# Fitting a nanobody to a peptidyl-prolyl isomerase

An arginine stands out at this site on a peptidyl-prolyl cis-trans isomerase, placing a positive charge beside a patch of aromatic side chains. A 120-residue nanobody meets this surface with all three binding loops, CDR1 to CDR3. Every structure and effect on binding described here comes from computation, not experiment.

Target sequence: MKKGQWQKALLALCTAGMILAAGCSQEKQGNQEKDKGEDSMNKATITMENGAKIHIQLDDEQAPITVENFVELVQDGFYDGLTFHRIEPGFVIQGGDPQGNGTGGPGHTIKGEFKANGVNNTISHERGVISMARAQDYDSAGSQFFITLDDAAFLDGQYAAFGTVDEESMEVVDAIVEQYLTGGKAPVMESIVMDD

Starting nanobody: EVQLLESGGGEVQPGGSLRLSCAASGFTVSDSLVSWYRQAPGKQREWVSVIVLDDLTLYAESVKGRFTISRDNAKNTLYLQMSSLRAEDTAVYYCAKLLFRNGKFRPEYWGQGTLVTVKP

Computed backbone of the complex, before any changes:
Amino acid sequence: MKKGQWQKALLALCTAGMILAAGCSQEKQGNQEKDKGEDSMNKATITMENGAKIHIQLDDEQAPITVENFVELVQDGFYDGLTFHRIEPGFVIQGGDPQGNGTGGPGHTIKGEFKANGVNNTISHERGVISMARAQDYDSAGSQFFITLDDAAFLDGQYAAFGTVDEESMEVVDAIVEQYLTGGKAPVMESIVMDD
Amino acid sequence: EVQLLESGGGEVQPGGSLRLSCAASGFTVSDSLVSWYRQAPGKQREWVSVIVLDDLTLYAESVKGRFTISRDNAKNTLYLQMSSLRAEDTAVYYCAKLLFRNGKFRPEYWGQGTLVTVKP
Repeated sequence: MKKGQWQKALLALCTAGMILAAGCSQEKQGNQEKDKGEDSMNKATITMENGAKIHIQLDDEQAPITVENFVELVQDGFYDGLTFHRIEPGFVIQGGDPQGNGTGGPGHTIKGEFKANGVNNTISHERGVISMARAQDYDSAGSQFFITLDDAAFLDGQYAAFGTVDEESMEVVDAIVEQYLTGGKAPVMESIVMDD
Repeated sequence: EVQLLESGGGEVQPGGSLRLSCAASGFTVSDSLVSWYRQAPGKQREWVSVIVLDDLTLYAESVKGRFTISRDNAKNTLYLQMSSLRAEDTAVYYCAKLLFRNGKFRPEYWGQGTLVTVKP
């Protein structure tokens, strides 16, 4: 088990000097807000086979188990070469299945981080939200995810939304849908990588 | 071409059960938004139930707990299992393929309908 072994260390670099006004408080050793250990759980980039990029902002406060699982799979190269195997125009694109048909996963499942399953995730499924696909069991998500193409608030509290896609990247997603409608081949994600 | 063919309607006593089928062609049910609607005599067509994504089922309040939507992907067929039927469930039942746009489901294609009559 190697998740989150890095702790956010609040290093209080107080000198032993007793003049409190001069001692440890004012030297800008203060890097406590910017964690230097484990980082980059916040952003990922999908590069499509044609070179187009989709940038994702992850929300590890709302969906920590989901984000940890996604980051681990990304860092293992799990998503590289997988597809968006399900495209429903106007609704979602769905991918991340190594079988390419909706039946596959990474060999494990995670807890469903949504209100119907007792987790207070308040991300609304507006256009440009990334969320975990699952079977009927609330704890059945593994690797598959979807990105909403339009506001789909009826999904709220039923699926583990775990990030957002910026507006420029959603233009890329829209182009993927258009190209699929004309060509009929599942678009390929050449890679997903964590941003610095 | 998209086609939706409903069957399984008929007469039933109050409290009875029926199972409706909707055979689809020209698209894949498992990758689409497919729904049941109904239209009672003299009323507007109203939404009954939908399956979305892999397994999320949603129901109109008037049928929750009595109706179950399901699908058989190998047969490309949508089902509506109806139980505890009441006189107000009398209607022509329609299968529909939906688009989702502007935050709303919008019917794109309809079947011909199948009549369900619950005897008074």

Residues are numbered sequentially along each chain, without an antibody numbering scheme. Each variant is made from the best design so far and compared with it.

## CDR3 and CDR2 around the aromatic patch

The binder's Gly103 only grazes the target's Asp150 and Asp151. Would Gly103Lys hurt its grip? Yes, predicted binding weakens sharply. No reliable pose emerges, despite the nearby opposite charges. Perhaps the loop needs glycine's backbone flexibility.

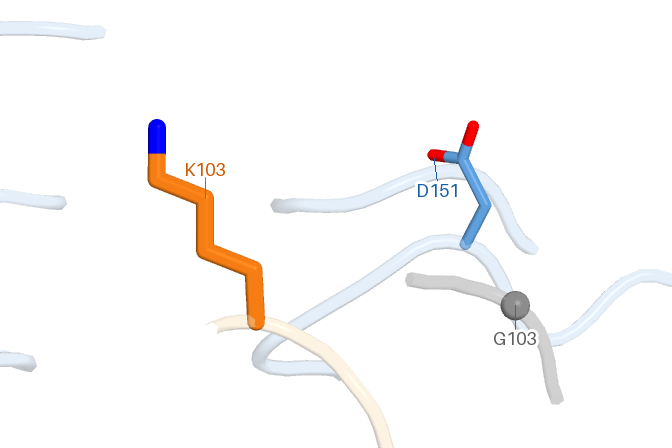
Gly103Lys on the earlier pose near Asp151, with the old residue gray, the new one orange and the target blue. Only one of the repeated predictions is pictured each time, with dashes for its possible hydrogen bonds; only those that persist from model to model count as bonds in the text.

The binder's Leu56 rests against the target's Gln158 and Tyr159. Is the nanobody a worse binder after Leu56Tyr? Yes, it is predicted to bind far worse. Its placement becomes uncertain, possibly because the ring is too bulky for leucine's space.

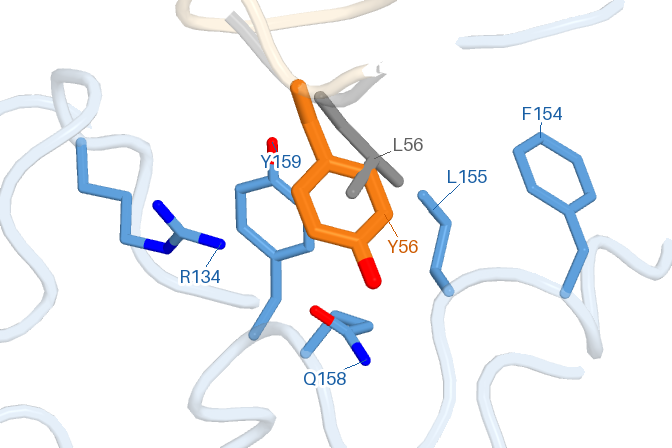
Leu56Tyr on the earlier pose, near target Phe154, Gln158 and Tyr159.

The binder's Phe100 nestles among the target's Phe91, Asp151, Ala152 and Phe154. Does Phe100Tyr make it a weaker binder? Yes, much weaker in the prediction. There is no dependable pose to inspect, but burying an extra hydroxyl without a partner could be costly.

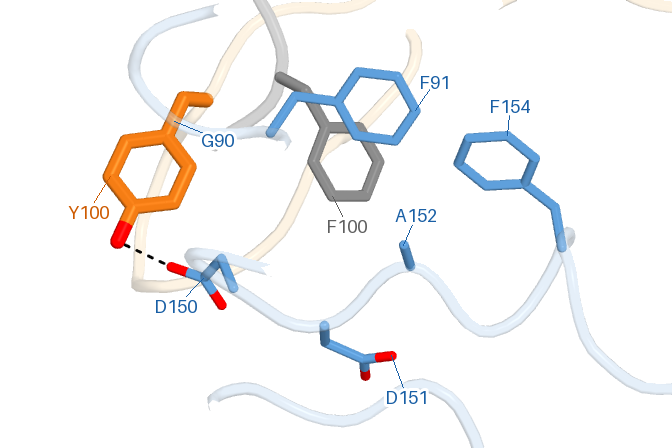
Phe100Tyr among target Phe91, Asp151, Ala152 and Phe154.

How does Phe100Ser, which takes the ring away from those same neighbors, compare with the best design so far? It probably falls far short. The model finds no convincing pose, and serine likely leaves too much nonpolar surface uncovered. The starting design stays in place.

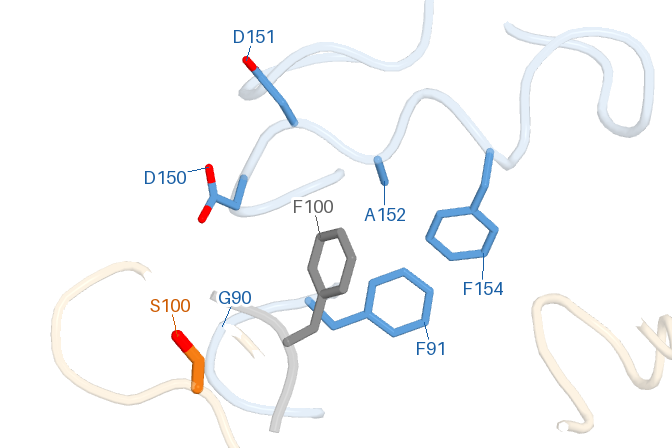
Phe100Ser on the earlier pose, near target Gly90, Phe91 and Phe154.

## CDR1 and CDR2 beside Arg86

The binder's Asp31 sits just within reach of the target's Arg86 and Glu88. Would Asp31Leu loosen the nanobody's hold? No, it is predicted to improve it, and the replacement is carried forward. Leucine lies against Arg86. That packing may help, as may removing a negative charge near Glu88.

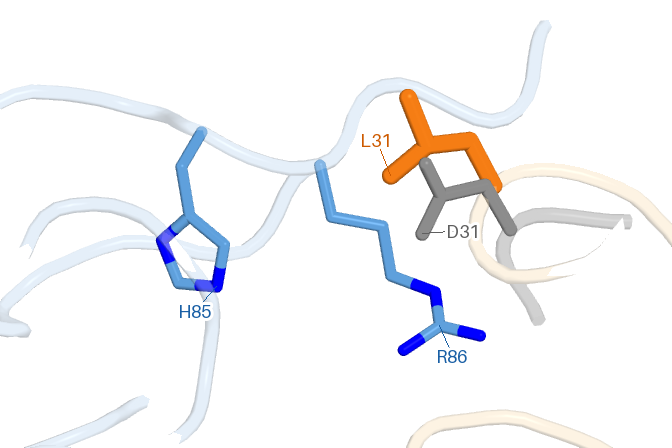
Asp31Leu beside target His85 and Arg86.

Next door, the binder's Ser30 makes a backbone hydrogen bond to the target's Arg86. Is binding worse after Ser30Arg? No, it is computed to be about the same, so serine stays. The bond survives, and the binder's Phe100 adds contact with the target's Asp150. A bond through the backbone plausibly leaves the side chain free to vary.

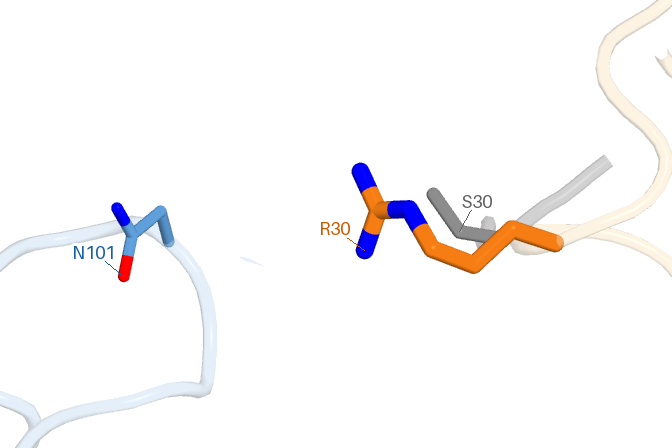
Ser30Arg near target Asn101.

The binder's Leu53 is surrounded by the target's Phe91, Val92, Phe146, Leu155 and Tyr159, and forms a backbone hydrogen bond to Arg86. Does Leu53Ile weaken binding? Yes, the predicted loss is large. Isoleucine keeps the nonpolar neighbors, but binder positions 53 and 30 both lose their bonds to Arg86, while the binder's Leu33 gains a backbone bond to the target's Glu88. Branching closer to the backbone may disturb the fit around the arginine.

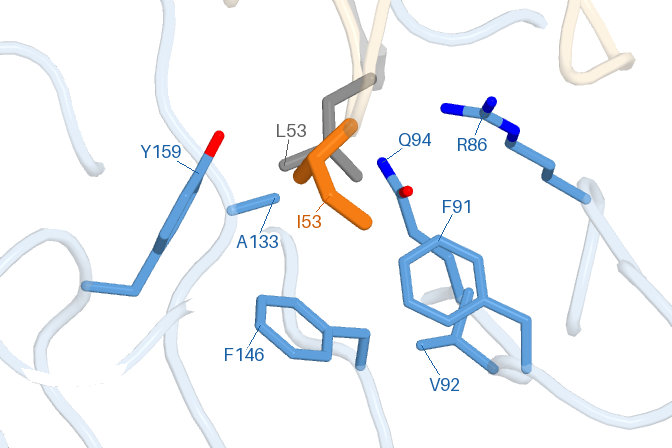
Leu53Ile in the new pose, with target Arg86, Phe91, Phe146 and Tyr159.

The binder's Leu31 leans on the target's Arg86. How does Leu31Ser compare? It probably matches the best design so far, and leucine is retained. The pose shifts, serine only brushes the target's Arg86, Ile87 and Glu88, and the binder's Phe100 reaches the target's Asp150. This suggests that the earlier gain owes more to removing aspartate than to leucine's packing.

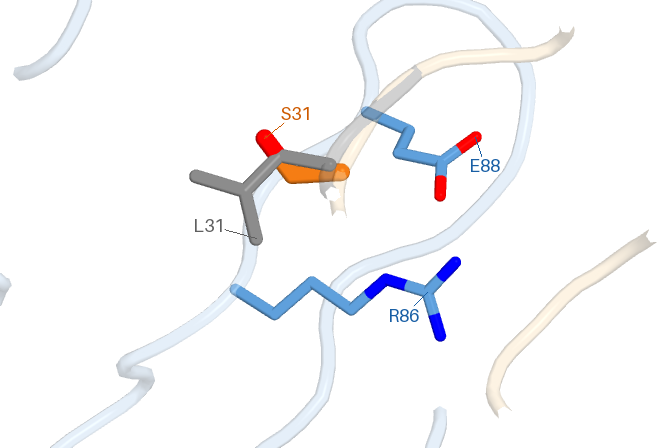
Leu31Ser in the new pose, beside target Arg86 and Glu88.

The binder's Asp54 forms a salt bridge with the target's Arg86 and a hydrogen bond to Gln94. Would Asp54Phe hurt its grip? Yes, modelled binding drops steeply. The ring contacts the target's Gln94, Ala133, Arg134, Phe146 and Tyr159, but the salt bridge is gone. The binder's Ser30 and Leu53 also lose their backbone bonds to Arg86, though Leu31 gains one. Added packing apparently cannot replace this polar network.

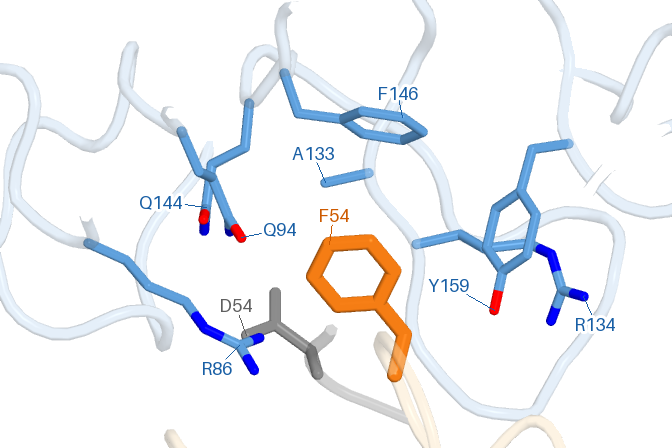
Asp54Phe among target Arg86, Gln94, Phe146 and Tyr159.

## Against Phe91 and Phe154

The binder's Val52 now touches the target's Phe91 and Phe154. Is the nanobody a worse binder after Val52Ile? Yes, it is expected to bind less well. Isoleucine keeps Phe154 but loses Phe91, so the extra carbon may fit awkwardly between the rings.

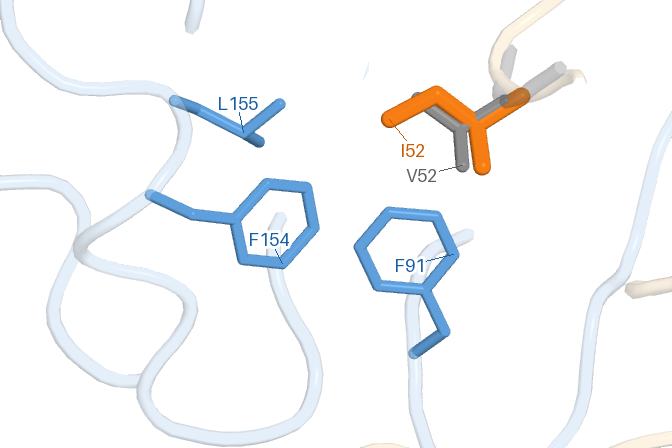
Val52Ile beside target Phe91, Phe154 and Leu155.

The binder's Leu33 sits against the target's Phe91. Does Leu33Ile make it a weaker binder? No, a stronger one by prediction, and this variant becomes the best design so far. Isoleucine touches the same ring, so the contacts alone do not explain the gain.

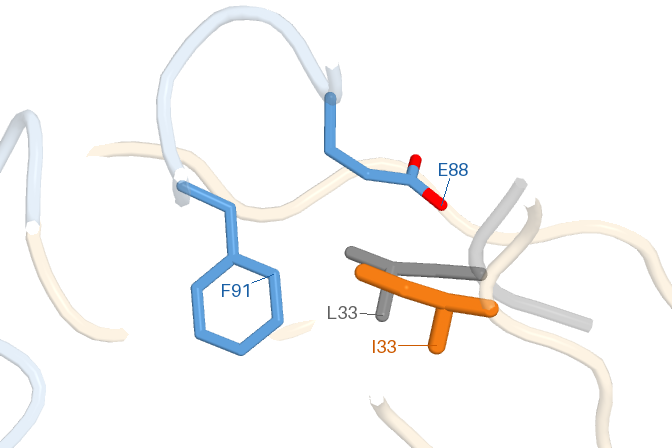
Leu33Ile beside target Glu88 and Phe91.

With Leu31 and Ile33 in place, the binder's Phe100 still meets the target's Phe91, Asp151, Ala152 and Phe154. How does Phe100Ser fare in this setting? It probably underperforms by a wide margin. Serine hydrogen-bonds to the backbone of the target's Gly90 and touches Phe91, but loses the other neighbors. The new bond seems a poor trade for the ring's broad coverage.

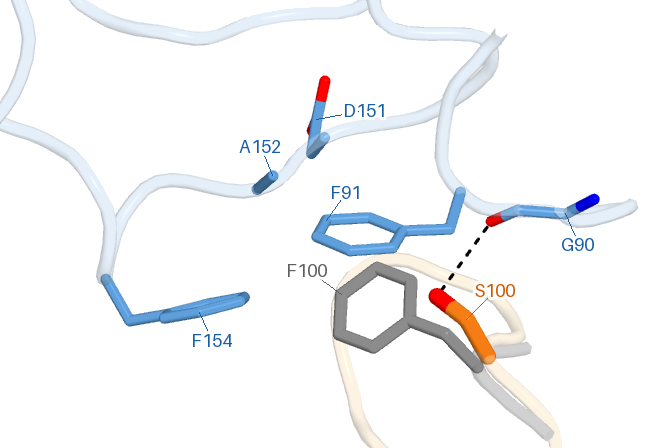
Phe100Ser with target Gly90, Phe91, Ala152 and Phe154.

## The charged edge and the aromatic rim

The binder's Leu31 still lies along the target's Arg86. Would Leu31Asp, restoring the original residue, hurt binding? Yes, the prediction is much weaker. Aspartate makes only glancing contact with the target's His85, Arg86 and Glu88. Since neutral serine is tolerated, the likely problem is a negative charge near Glu88 with no salt bridge to compensate.

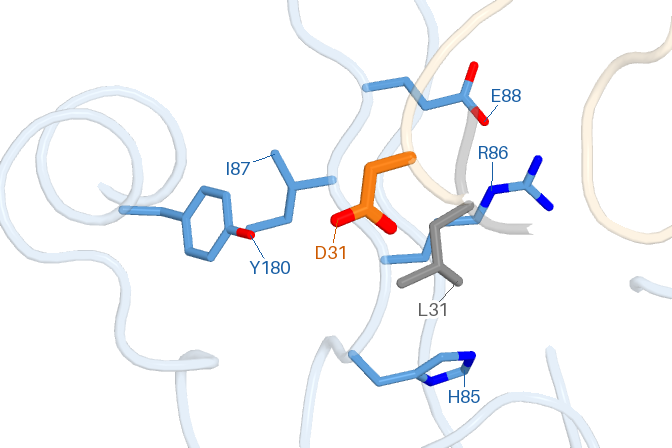
Leu31Asp near target His85, Arg86 and Glu88.

The binder's Leu58 presses on the target's Phe154. Is binding worse after Leu58His? Yes, it is computed to be far worse. No trustworthy pose results, and the more polar histidine may be a poor partner for this greasy ring.

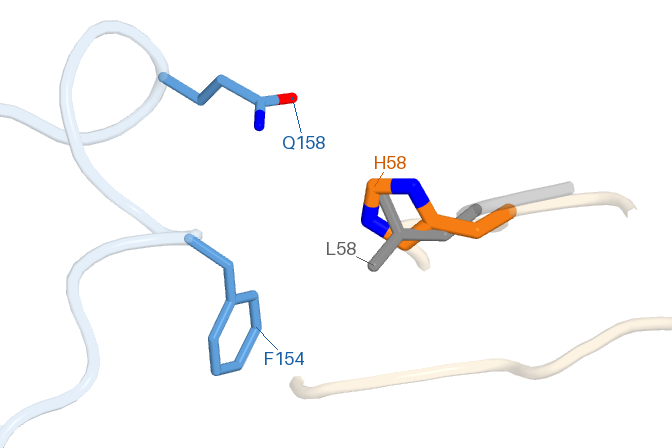
Leu58His beside target Phe154 and Gln158.

The binder's Asp54 remains paired with the target's Arg86 and Gln94. Does Asp54Gly weaken binding? Yes, severely in the model. Glycine scarcely reaches Arg86 and the pose moves, costing the binder's Ser30 its bond to Arg86 and Asp55 its bond to the target's Gln136 backbone. Both large and tiny replacements suffer, which points to the carboxylate as the useful feature.

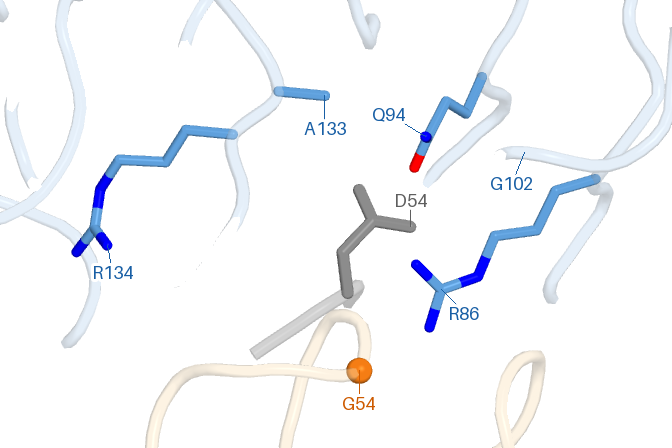
Asp54Gly near target Arg86, Gln94 and Arg134.

The binder's Phe105 lies against the target's Phe154. How does Phe105Tyr compare with the best design so far? It probably does much worse. The nanobody cannot be placed with confidence. As at binder position 100, a hydroxyl may be unwelcome in nonpolar surroundings.

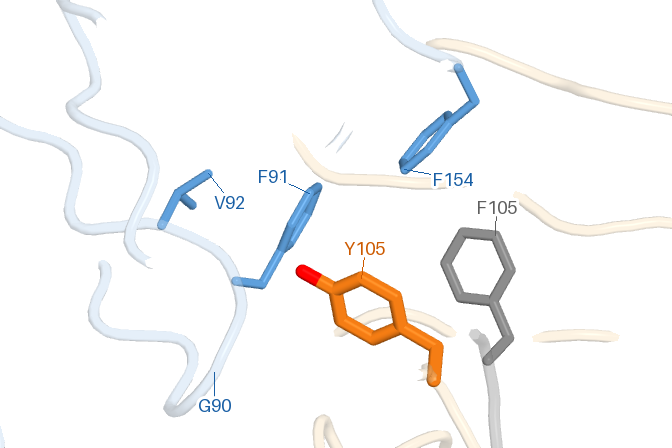
Phe105Tyr on the earlier pose, near target Gly90, Phe91 and Phe154.

The binder's Leu56 now contacts the target's Phe154 and Tyr159. Would Leu56Ile hurt its grip? Yes, predicted binding falls greatly, and the pose is left uncertain. Tyrosine fares badly here too, suggesting that leucine's particular shape matters.

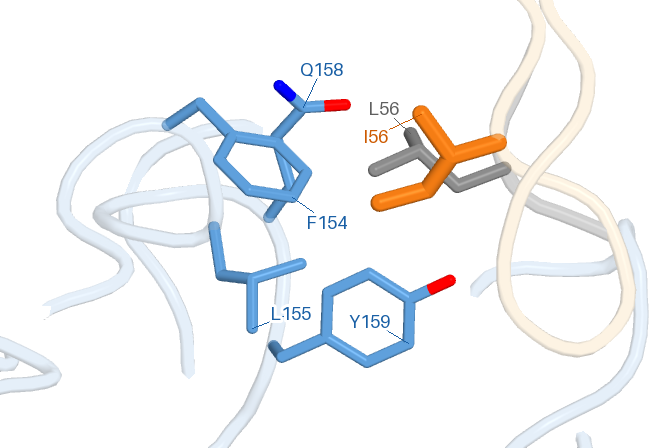
Leu56Ile among target Phe154, Leu155, Gln158 and Tyr159.

## The whole interface

The best design overall carries Asp31Leu and Leu33Ile, both in CDR1. It is predicted to bind far better than the starting nanobody, with a confidently modelled interface.

Final sequence: EVQLLESGGGEVQPGGSLRLSCAASGFTVSLSIVSWYRQAPGKQREWVSVIVLDDLTLYAESVKGRFTISRDNAKNTLYLQMSSLRAEDTAVYYCAKLLFRNGKFRPEYWGQGTLVTVKP

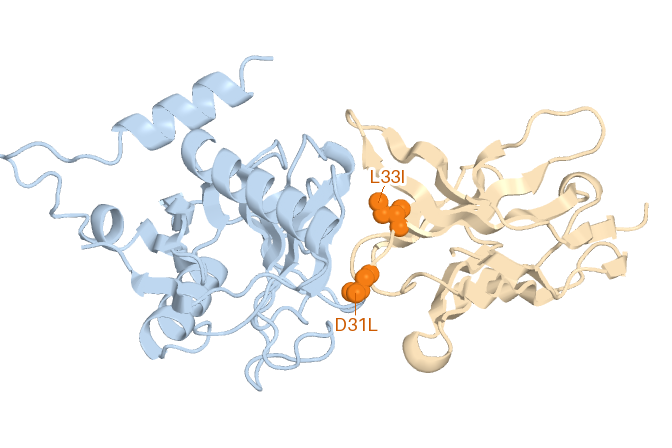
The final complex, with the target pale blue, the binder pale orange and the Asp31Leu and Leu33Ile side chains as orange spheres.

The predictions favor a binder that engages the target's Arg86 while covering the aromatic patch beside it. Binder Asp54 supplies the salt bridge, supported by backbone bonds from Ser30 and Leu53. Placement of the acid matters: position 31 is also near the arginine, yet does better with neutral leucine or serine. Position 30 accepts serine or arginine.

The target's aromatic patch favors closely fitted nonpolar side chains. On the binder, that means Leu53 among the target's Phe91, Phe146 and Tyr159, Ile33 against Phe91, and Val52, Leu56, Leu58, Phe100 and Phe105 around the target's Phe154. Similar residues are not interchangeable, since isoleucine is favored at binder position 33 but disfavored at 52, 53 and 56.

The predictions also argue against giving the binder tyrosine at 56, 100 or 105, histidine at 58, serine at 100 or lysine at 103, and against moving away from aspartate at 54 or back to it at 31.